The target is a DUF6140 family protein from Bacteroidales, and the sequence used here may be just one domain of it. The site in question is mostly loop, mixing charged and nonpolar side chains, with edges formed by strands and a piece of helix.

Target sequence: MALFKVSVIRSYRGPSVVIEPGMSVQVSQFQLIDPVCFNGGQSVQDAFMRIYGIDLKKAGLLNVAYLRSERIG

The starting binder is an antibody Fv, with a heavy chain (HC) and a light chain (LC): VH: QVQLVQSGAEVKKPGASVKVSCKASGYTFTSYLMHWVRQAPGQRPEWMGWINTSNGVAKYSQKFQDRVNLTRDTSASTVFMELINLRFEDTAIYYCIRSRGYAPWGQGTLVTVSS VL: EIVLTQSPLSLPVTLGQPASISCRSSQDLFSEYTGPGLNWFQQRPGQSPRRLIYKASNRDSGVPDRFSGSGSGTDFTLRISRVEAEDIGVYYCMQNEEFPLTFGQGTRLEIK

Predicted complex (target, then binder):
Amino acid sequence: MALFKVSVIRSYRGPSVVIEPGMSVQVSQFQLIDPVCFNGGQSVQDAFMRIYGIDLKKAGLLNVAYLRSERIG
Amino acid sequence: QVQLVQSGAEVKKPGASVKVSCKASGYTFTSYLMHWVRQAPGQRPEWMGWINTSNGVAKYSQKFQDRVNLTRDTSASTVFMELINLRFEDTAIYYCIRSRGYAPWGQGTLVTVSS
Amino acid sequence: EIVLTQSPLSLPVTLGQPASISCRSSQDLFSEYTGPGLNWFQQRPGQSPRRLIYKASNRDSGVPDRFSGSGSGTDFTLRISRVEAEDIGVYYCMQNEEFPLTFGQGTRLEIK
């Protein structure tokens, strides 16, 4: 089981969605690939929705232009 | 012109609560997070948390998580910070700050906790 | 949580002379797209803090060009090329790389 920290690296401001640097989530998975790219980024999407109330997929923000993953465990 | 105008100074007894308001103008209120920071006399500023004004979701510093509550009224472009179970060490100036530039800061609200 | 350590904590300077303030971070402050999440604030006596520098080196609107910021990774510097009387106050570095937002201890700038 690998533990990843997925952090916002680029600000976005829309009428109903705001993300900015300082926001992060932690996700666990067996695969040693970028969680943003694995399984459509579903674990990252679910974590941002749970913690920040942000639907990254709907906003078009679930990608490596806005998010950086870093293995921490 | 972006302005953050806070409610006036408060004097409270230990164990009471305080609710400080911060009215925003000059920008689209729901497009920014609002942060709260306090500064005790002679001390560095200390981050308390933020609120996403568009959806009402807040995130708090672990130190304050059990005692602080952030809310907003979008129709009034106003954020509220409530701190409960006040202690003498909560005496500080409390500031609201718009995200992304961390500027401007509100003018500050002095909360004094005294017996 | 990221700890910021400023030095010096007290900085007496002669008017017209340069001043330099250091801020060291316990972790790298890195963003591929936006620059380091390191900011400098000035707090004049009796006032709320005012942002001077963001992303380590960008001067905020209305800030005189005698103020400059530099640095990367864990080591950052604020410079005042020629100190003026209105520069008296406390200077803080602040990081917004991750929450909780954290500030340095402050550097009190005084005129000799």
């Amino acid at each position: 089981m690998a533990l990843f920290k997925v952090s916002v690296i680029r600000s976005y401001r829309g009428p109903s969605v705001v993300i900015e640097p300082g926001m992060s989530v932690q996700v666990s998975q067996f695969q040693l690939i970028d969680p943003v790219c694995f399984n459509g980024g579903q674990s990252v999407q679910d974590a941002f929705m749970r913690i920040y109330g942000i639907d990254l997929k709907k906003a078009g923000l679930l990608n490596v232009a806005y998010l950086r993953s870093e293995r921490i465990g | 012109q972006v302005q953050l105008v806070q409610s006036g100074a408060e004097v409270k007894k230990p164990g009471a609560s305080v609710k400080v308001s911060c009215k925003a103008s000059g920008y689209t209120f729901t497009s920014y997070l609002m942060h709260w920071v306090r500064q005790a006399p002679g001390q560095r500023p200390e981050w308390m948390g933020w609120i996403n004004t568009s959806n009402g979701v807040a995130k708090y510093s672990q130190k304050f998580q059990d005692r602080v509550n952030l809310t907003r009224d979008t129709s009034a472009s106003t954020v509220f910070m409530e701190l409960i179970n006040l202690r003498f060490e909560d005496t500080a100036i409390y500031y609201c700050i718009r995200s992304r530039g961390y500027a401007p800061w509100g003018q500050g609200t002095l909360v004094t906790v005294s017996s | 949580e990221i700890v910021l350590t400023q030095s010096p904590l007290s900085l007496p300077v002669t008017l017209g002379q340069p001043a330099s303030i250091s801020c060291r971070s316990s972790q790298d402050l890195f963003s591929e797209y936006t620059g380091p999440g390191l900011n400098w604030f000035q707090q004049r006596p009796g006032q709320s803090p005012r942002r001077l520098i963001y992303k380590a080196s960008n001067r905020d609107s209305g800030v005189p060009d005698r103020f400059s910021g530099s640095g990367s990774g864990t080591d950052f510097t604020l410079r005042i090329s020629r100190v003026e009387a209105e520069d008296i106050g406390v200077y803080y570095c602040m990081q917004n790389e991750e929450f909780p937002l954290t500030f340095g201890q402050g550097t009190r700038l005084e005129i000799k």

Residues are numbered sequentially along each chain, not by an antibody scheme. Binder residues carry HC or LC, and those without a prefix belong to the target. Every structure and outcome here is computed, and nothing has been measured.

The starting Fv has no reliably predicted placement on the target, and it stands as the best design so far until another beats it.

The first design makes the replacement HC L33F in CDR-H1, and the modelled interface deteriorates. A branched aliphatic side chain gives way to a larger, flat ring, but neither version settles on the target, so no contact explains the drop.

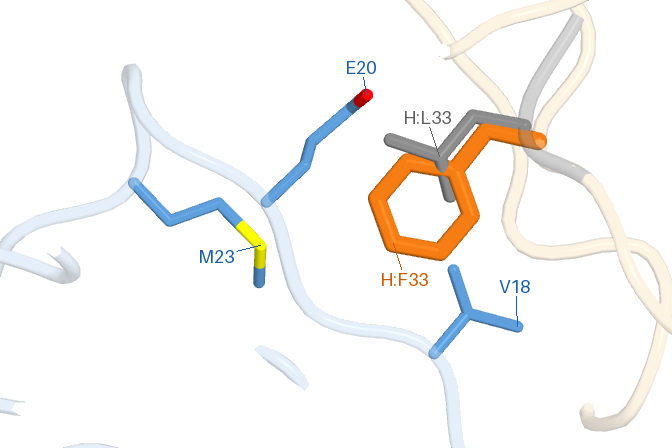
HC L33F near target V18, E20 and M23, with the old side chain gray, the new one orange and target residues blue, as in all the close-ups. In every panel, a dashed line is a polar contact in that particular model; the discussion ignores those that don't recur across predictions.

With HC L33W + HC S99L + LC S31W, the modelled interface also deteriorates. These replacements add nonpolar bulk to CDR-H1, CDR-H3 and CDR-L1. The placement stays uncertain, and their effects cannot be separated.

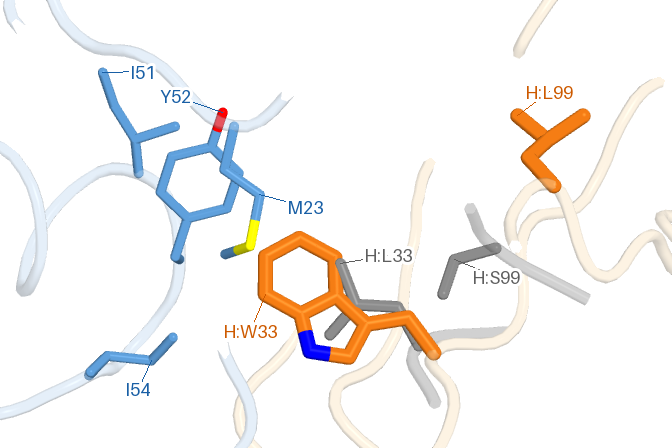
HC L33W and HC S99L with target M23, I51, Y52 and I54, the old binder laid onto the new pose.

Next comes HC L33F + HC V57R + LC E98D, which gives a poorer modelled interface than the start. The phenylalanine is now joined by a positive charge in CDR-H2 and a shorter acid in CDR-L3. There are still no dependable contacts to interpret.

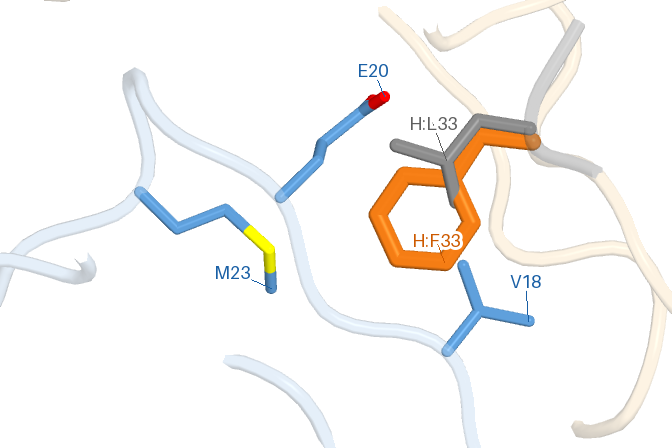
HC L33F beside target V18, E20 and M23.

The modelled interface deteriorates with HC A103G + LC P36F + LC E98D as well. Adding a glycine to CDR-H3 and removing a proline from CDR-L1 could loosen both loops, though without a settled complex that is only a guess.

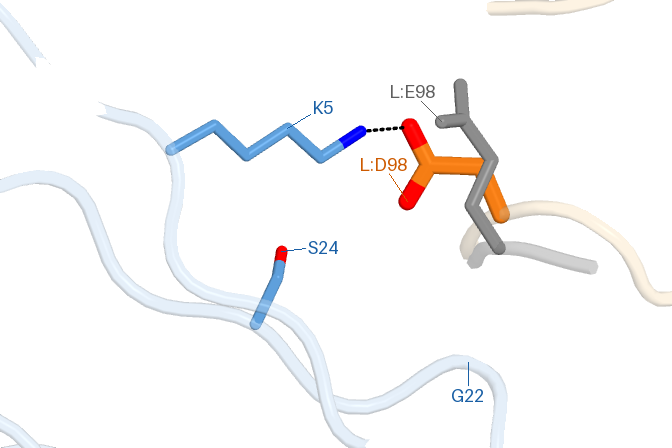
LC E98D with target K5, G22 and S24.

HC S99K, on its own, worsens the modelled interface. A small hydroxyl side chain in CDR-H3 becomes long and positively charged, and the Fv remains without a clear position.

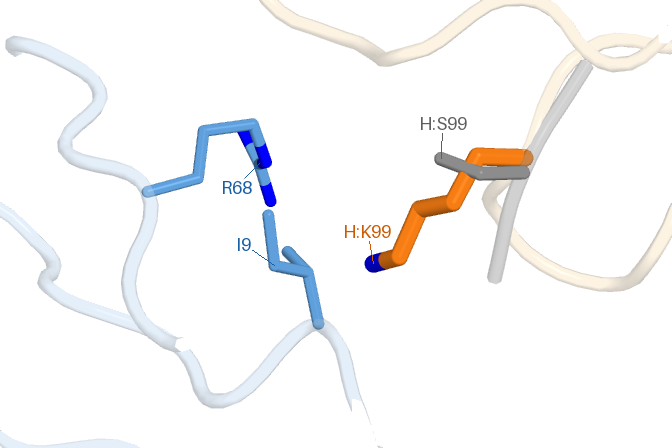
HC S99K with target I9 and R68, the old binder laid onto the new pose.

Over in CDR-L3, LC F99M makes the modelled interface deteriorate. Methionine keeps the position nonpolar but trades a rigid ring for a flexible chain. The prediction is too uncertain to say what the ring was contributing.

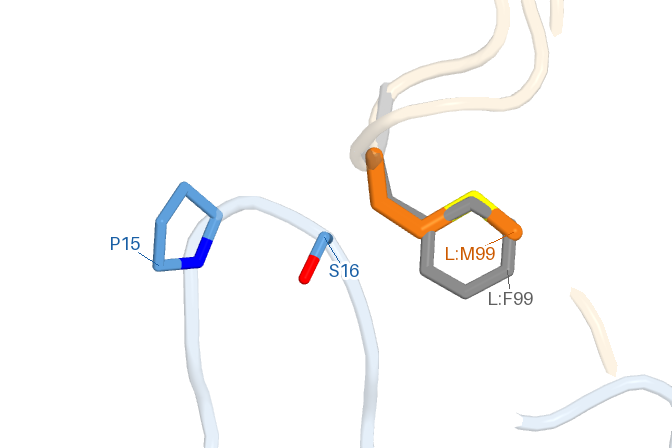
LC F99M with target P15 and S16, the old binder laid onto the new pose.

With HC Y102H in CDR-H3, the modelled interface again declines. Histidine can form hydrogen bonds, though it lacks the reach of tyrosine's hydroxyl. Neither residue has a trustworthy partner in these models.

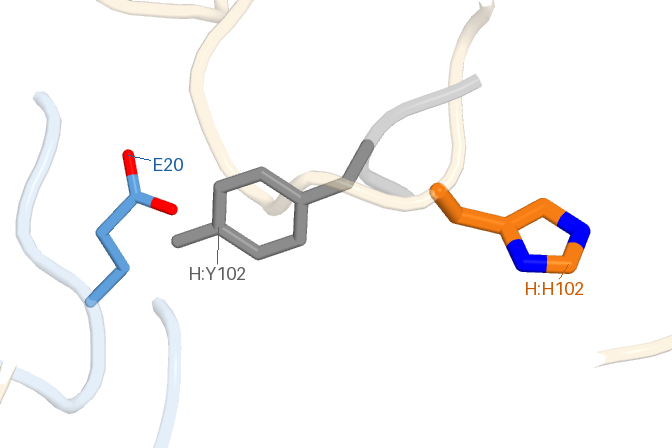
HC Y102H next to target E20.

LC F30E puts an acid in place of an aromatic ring in CDR-L1, and the modelled interface deteriorates. The target has basic residues an acid could pair with, but no reliable pairing appears.

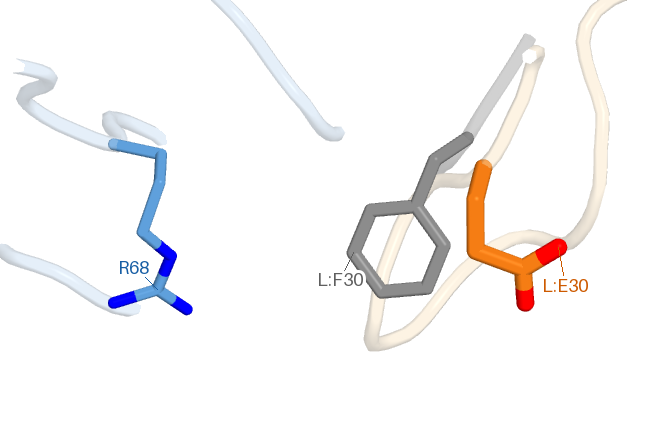
LC F30E and target R68.

Further along the same loop, LC Y33S leaves the modelled interface essentially unchanged. Shrinking the tyrosine to a small polar residue has no evident cost, yet the placement is still unresolved.

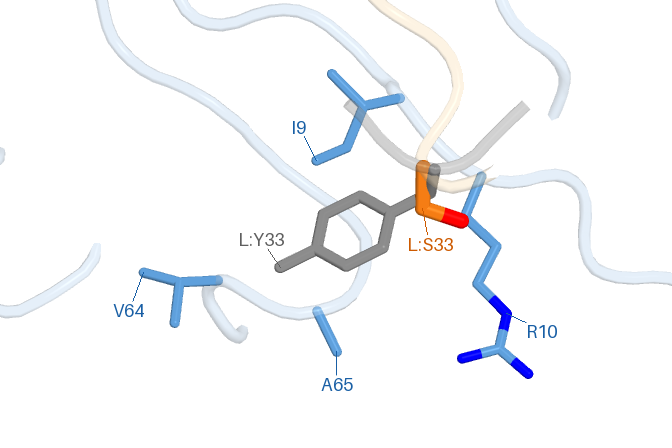
LC Y33S among target I9, R10, V64 and A65.

Reversing a charge in CDR-L3 with LC E98R makes the modelled interface deteriorate. This may hint that the acid is preferred, although neither version offers contacts firm enough to show why.

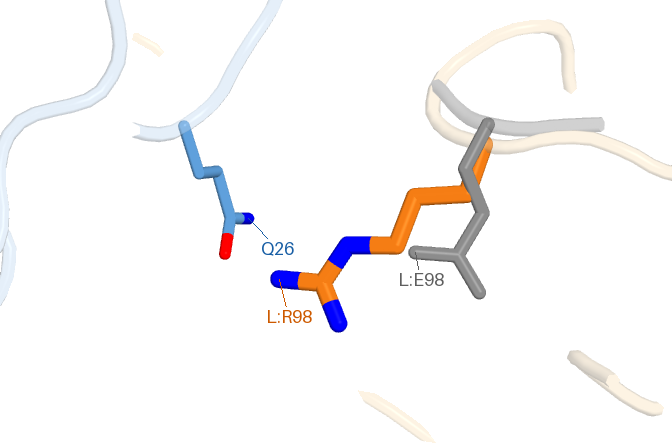
LC E98R with target Q26, the old binder laid onto the new pose.

With LC Y33A, the modelled interface improves. The Fv now takes up a well-defined position, where LC A33 rests against I9 and forms a backbone-to-backbone hydrogen bond with it. A small side chain plausibly lets the two main chains come close. Size cannot be the whole story, since serine made no real difference, and alanine's methyl group may simply suit the nonpolar I9 better than a hydroxyl does. This becomes the best design so far, and LC Y33A is carried forward.

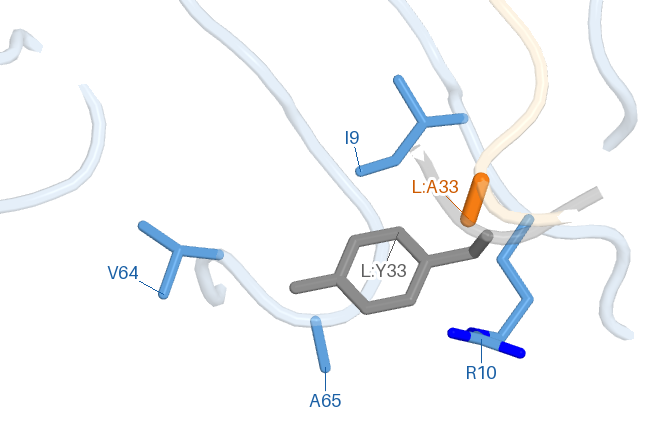
LC Y33A among target I9, R10, V64 and A65.

On that background, HC L33Y makes the modelled interface deteriorate sharply. The leucine lay against V18, E20 and M23, and with tyrosine the whole complex loses its defined arrangement. The likely reading is that this spot fits a medium aliphatic side chain and has little room for a ring. That agrees with the earlier setbacks for phenylalanine, alone and in combination, and for tryptophan in combination. The leucine stays.

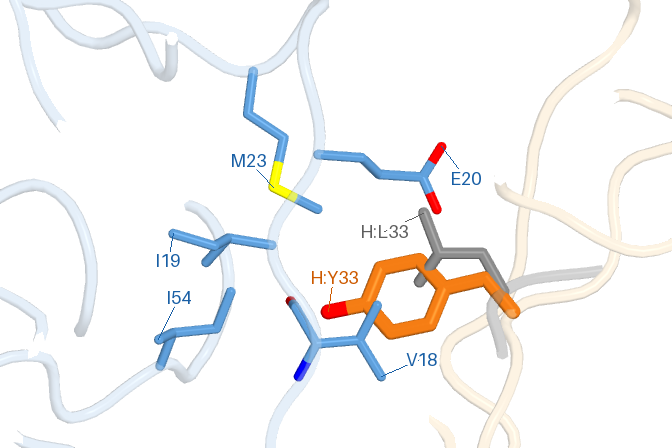
HC L33Y with target V18, I19, E20, M23 and I54, the variant laid onto the earlier design's pose.

The combination HC H35I + HC V57R + HC S99H brings a steep deterioration in the modelled interface. Beforehand, HC S99 hydrogen-bonded to R13 and E20, HC H35 only grazed E20, and HC V57 sat against Y52. Afterward, the Fv has no dependable placement.

Histidine may be too bulky for the serine's niche, in line with the poorer designs carrying lysine or leucine there. But isoleucine also removes a polar group near E20, and arginine puts a charge where valine met an aromatic ring. Any of them could be responsible, and none is kept.

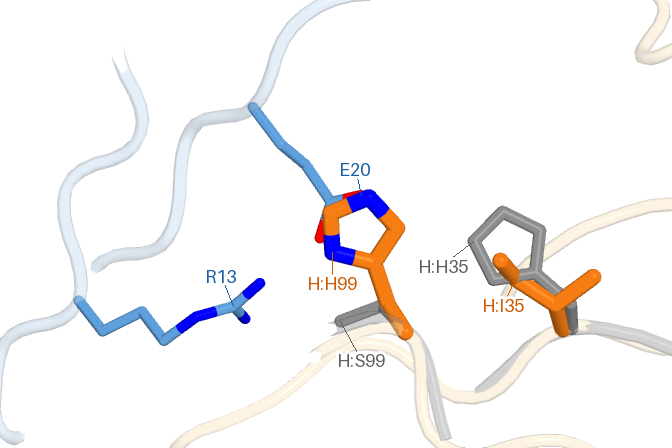
HC S99H and HC H35I with target R13 and E20, the variant laid onto the earlier design's pose.

The next design is HC S31W + HC W50L + LC E32T, and the modelled interface improves. In CDR-H1, HC S31 hydrogen-bonded to the backbone of G14, whereas the tryptophan lies against R13, a common pairing of a broad ring with arginine. In CDR-H2, HC W50 touched M23 and Y52, while the leucine has no consistent target contact. In CDR-L1, the threonine keeps the contact with P21 that the glutamate had.

The interface also shifts elsewhere. HC H35 and the backbone of HC R100 gain hydrogen bonds to E20, and LC N96 gains a main-chain hydrogen bond with G22. Meanwhile, HC S54 leaves S16, and HC S99 loses its bond to R13. The Fv may be seating itself better around E20 and G22, but no single replacement can take the credit. All three are carried forward in the best design so far.

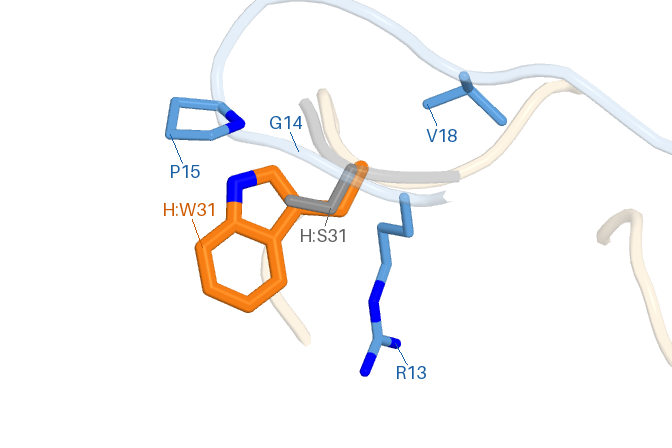
HC S31W with target R13, G14, P15 and V18.

HC R100P, in CDR-H3, improves the modelled interface by a large margin. The arginine touched R13, which put like charges close together, and its backbone hydrogen-bonded to E20. Proline gives up that bond and nestles against S11, R13 and V18. HC W31 also moves from R13 to G14.

The gain probably comes from relieving the repulsion while filling the space with a compact nonpolar ring, and proline may stiffen the loop too. Together, these effects seem to outweigh the lost hydrogen bond. The replacement is kept.

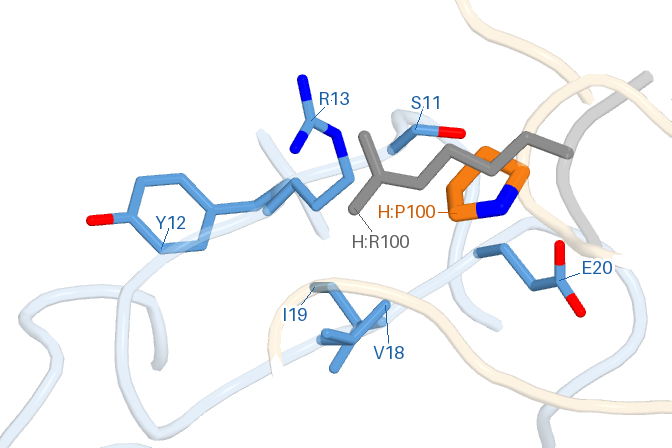
HC R100P with target S11, Y12, R13, V18, I19 and E20.

That design is the best overall, carrying HC S31W + HC W50L + HC R100P + LC E32T + LC Y33A. Its modelled interface is far better than the start's and is predicted with confidence.

Final sequence: VH: QVQLVQSGAEVKKPGASVKVSCKASGYTFTWYLMHWVRQAPGQRPEWMGLINTSNGVAKYSQKFQDRVNLTRDTSASTVFMELINLRFEDTAIYYCIRSPGYAPWGQGTLVTVSS VL: EIVLTQSPLSLPVTLGQPASISCRSSQDLFSTATGPGLNWFQQRPGQSPRRLIYKASNRDSGVPDRFSGSGSGTDFTLRISRVEAEDIGVYYCMQNEEFPLTFGQGTRLEIK

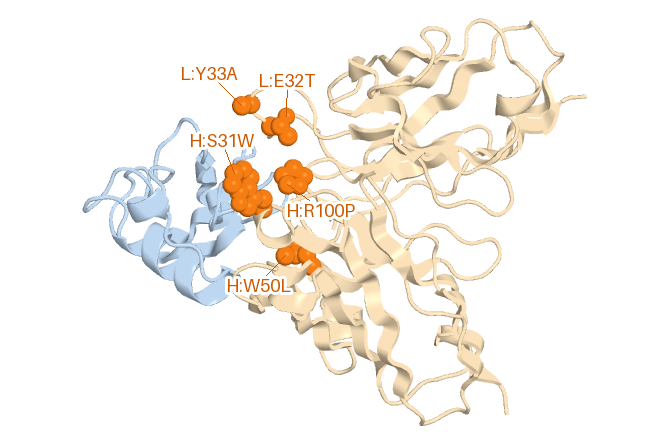
The whole final complex, with the target pale blue, the binder pale orange and the side chains that differ from the start shown as orange spheres.

So what does this target want from a binder? The predictions favor polar side chains gathered around E20, where HC H35, HC S99 and HC Y102 supply hydrogen bonds. Beside them, they favor compact nonpolar residues: leucine at HC 33 against V18, E20 and M23, and proline at HC 100 against S11, R13 and V18. Aromatics find room along the neighboring loop, with HC Y32 touching and hydrogen-bonding to R13 and HC W31 covering G14 and P15. At the helix, HC V57 and HC K59 lean on Y52, while HC N55 bonds to the backbone of Y52 and G53, though none of these was tested alone.

On the light chain, the models favor close backbone pairing. Alanine at LC 33 bonds to the main chain of I9 and touches I9 and R10, and LC T32 meets P21. The backbones of LC N96, LC E97 and LC F99 hydrogen-bond with G22, LC F99 also rests against G22 and M23, and the acid at LC 98 forms a salt bridge with K5.

The clearest things to avoid, going by these predictions, are an aromatic ring at HC 33, a positive charge at HC 100 next to R13, and tyrosine or serine in place of alanine at LC 33. More tentatively, since the evidence comes from combined replacements or unsettled models, the predictions favor keeping HC 99 small and polar, HC 102 a tyrosine, LC 98 a glutamate, and LC 30 and LC 99 phenylalanines.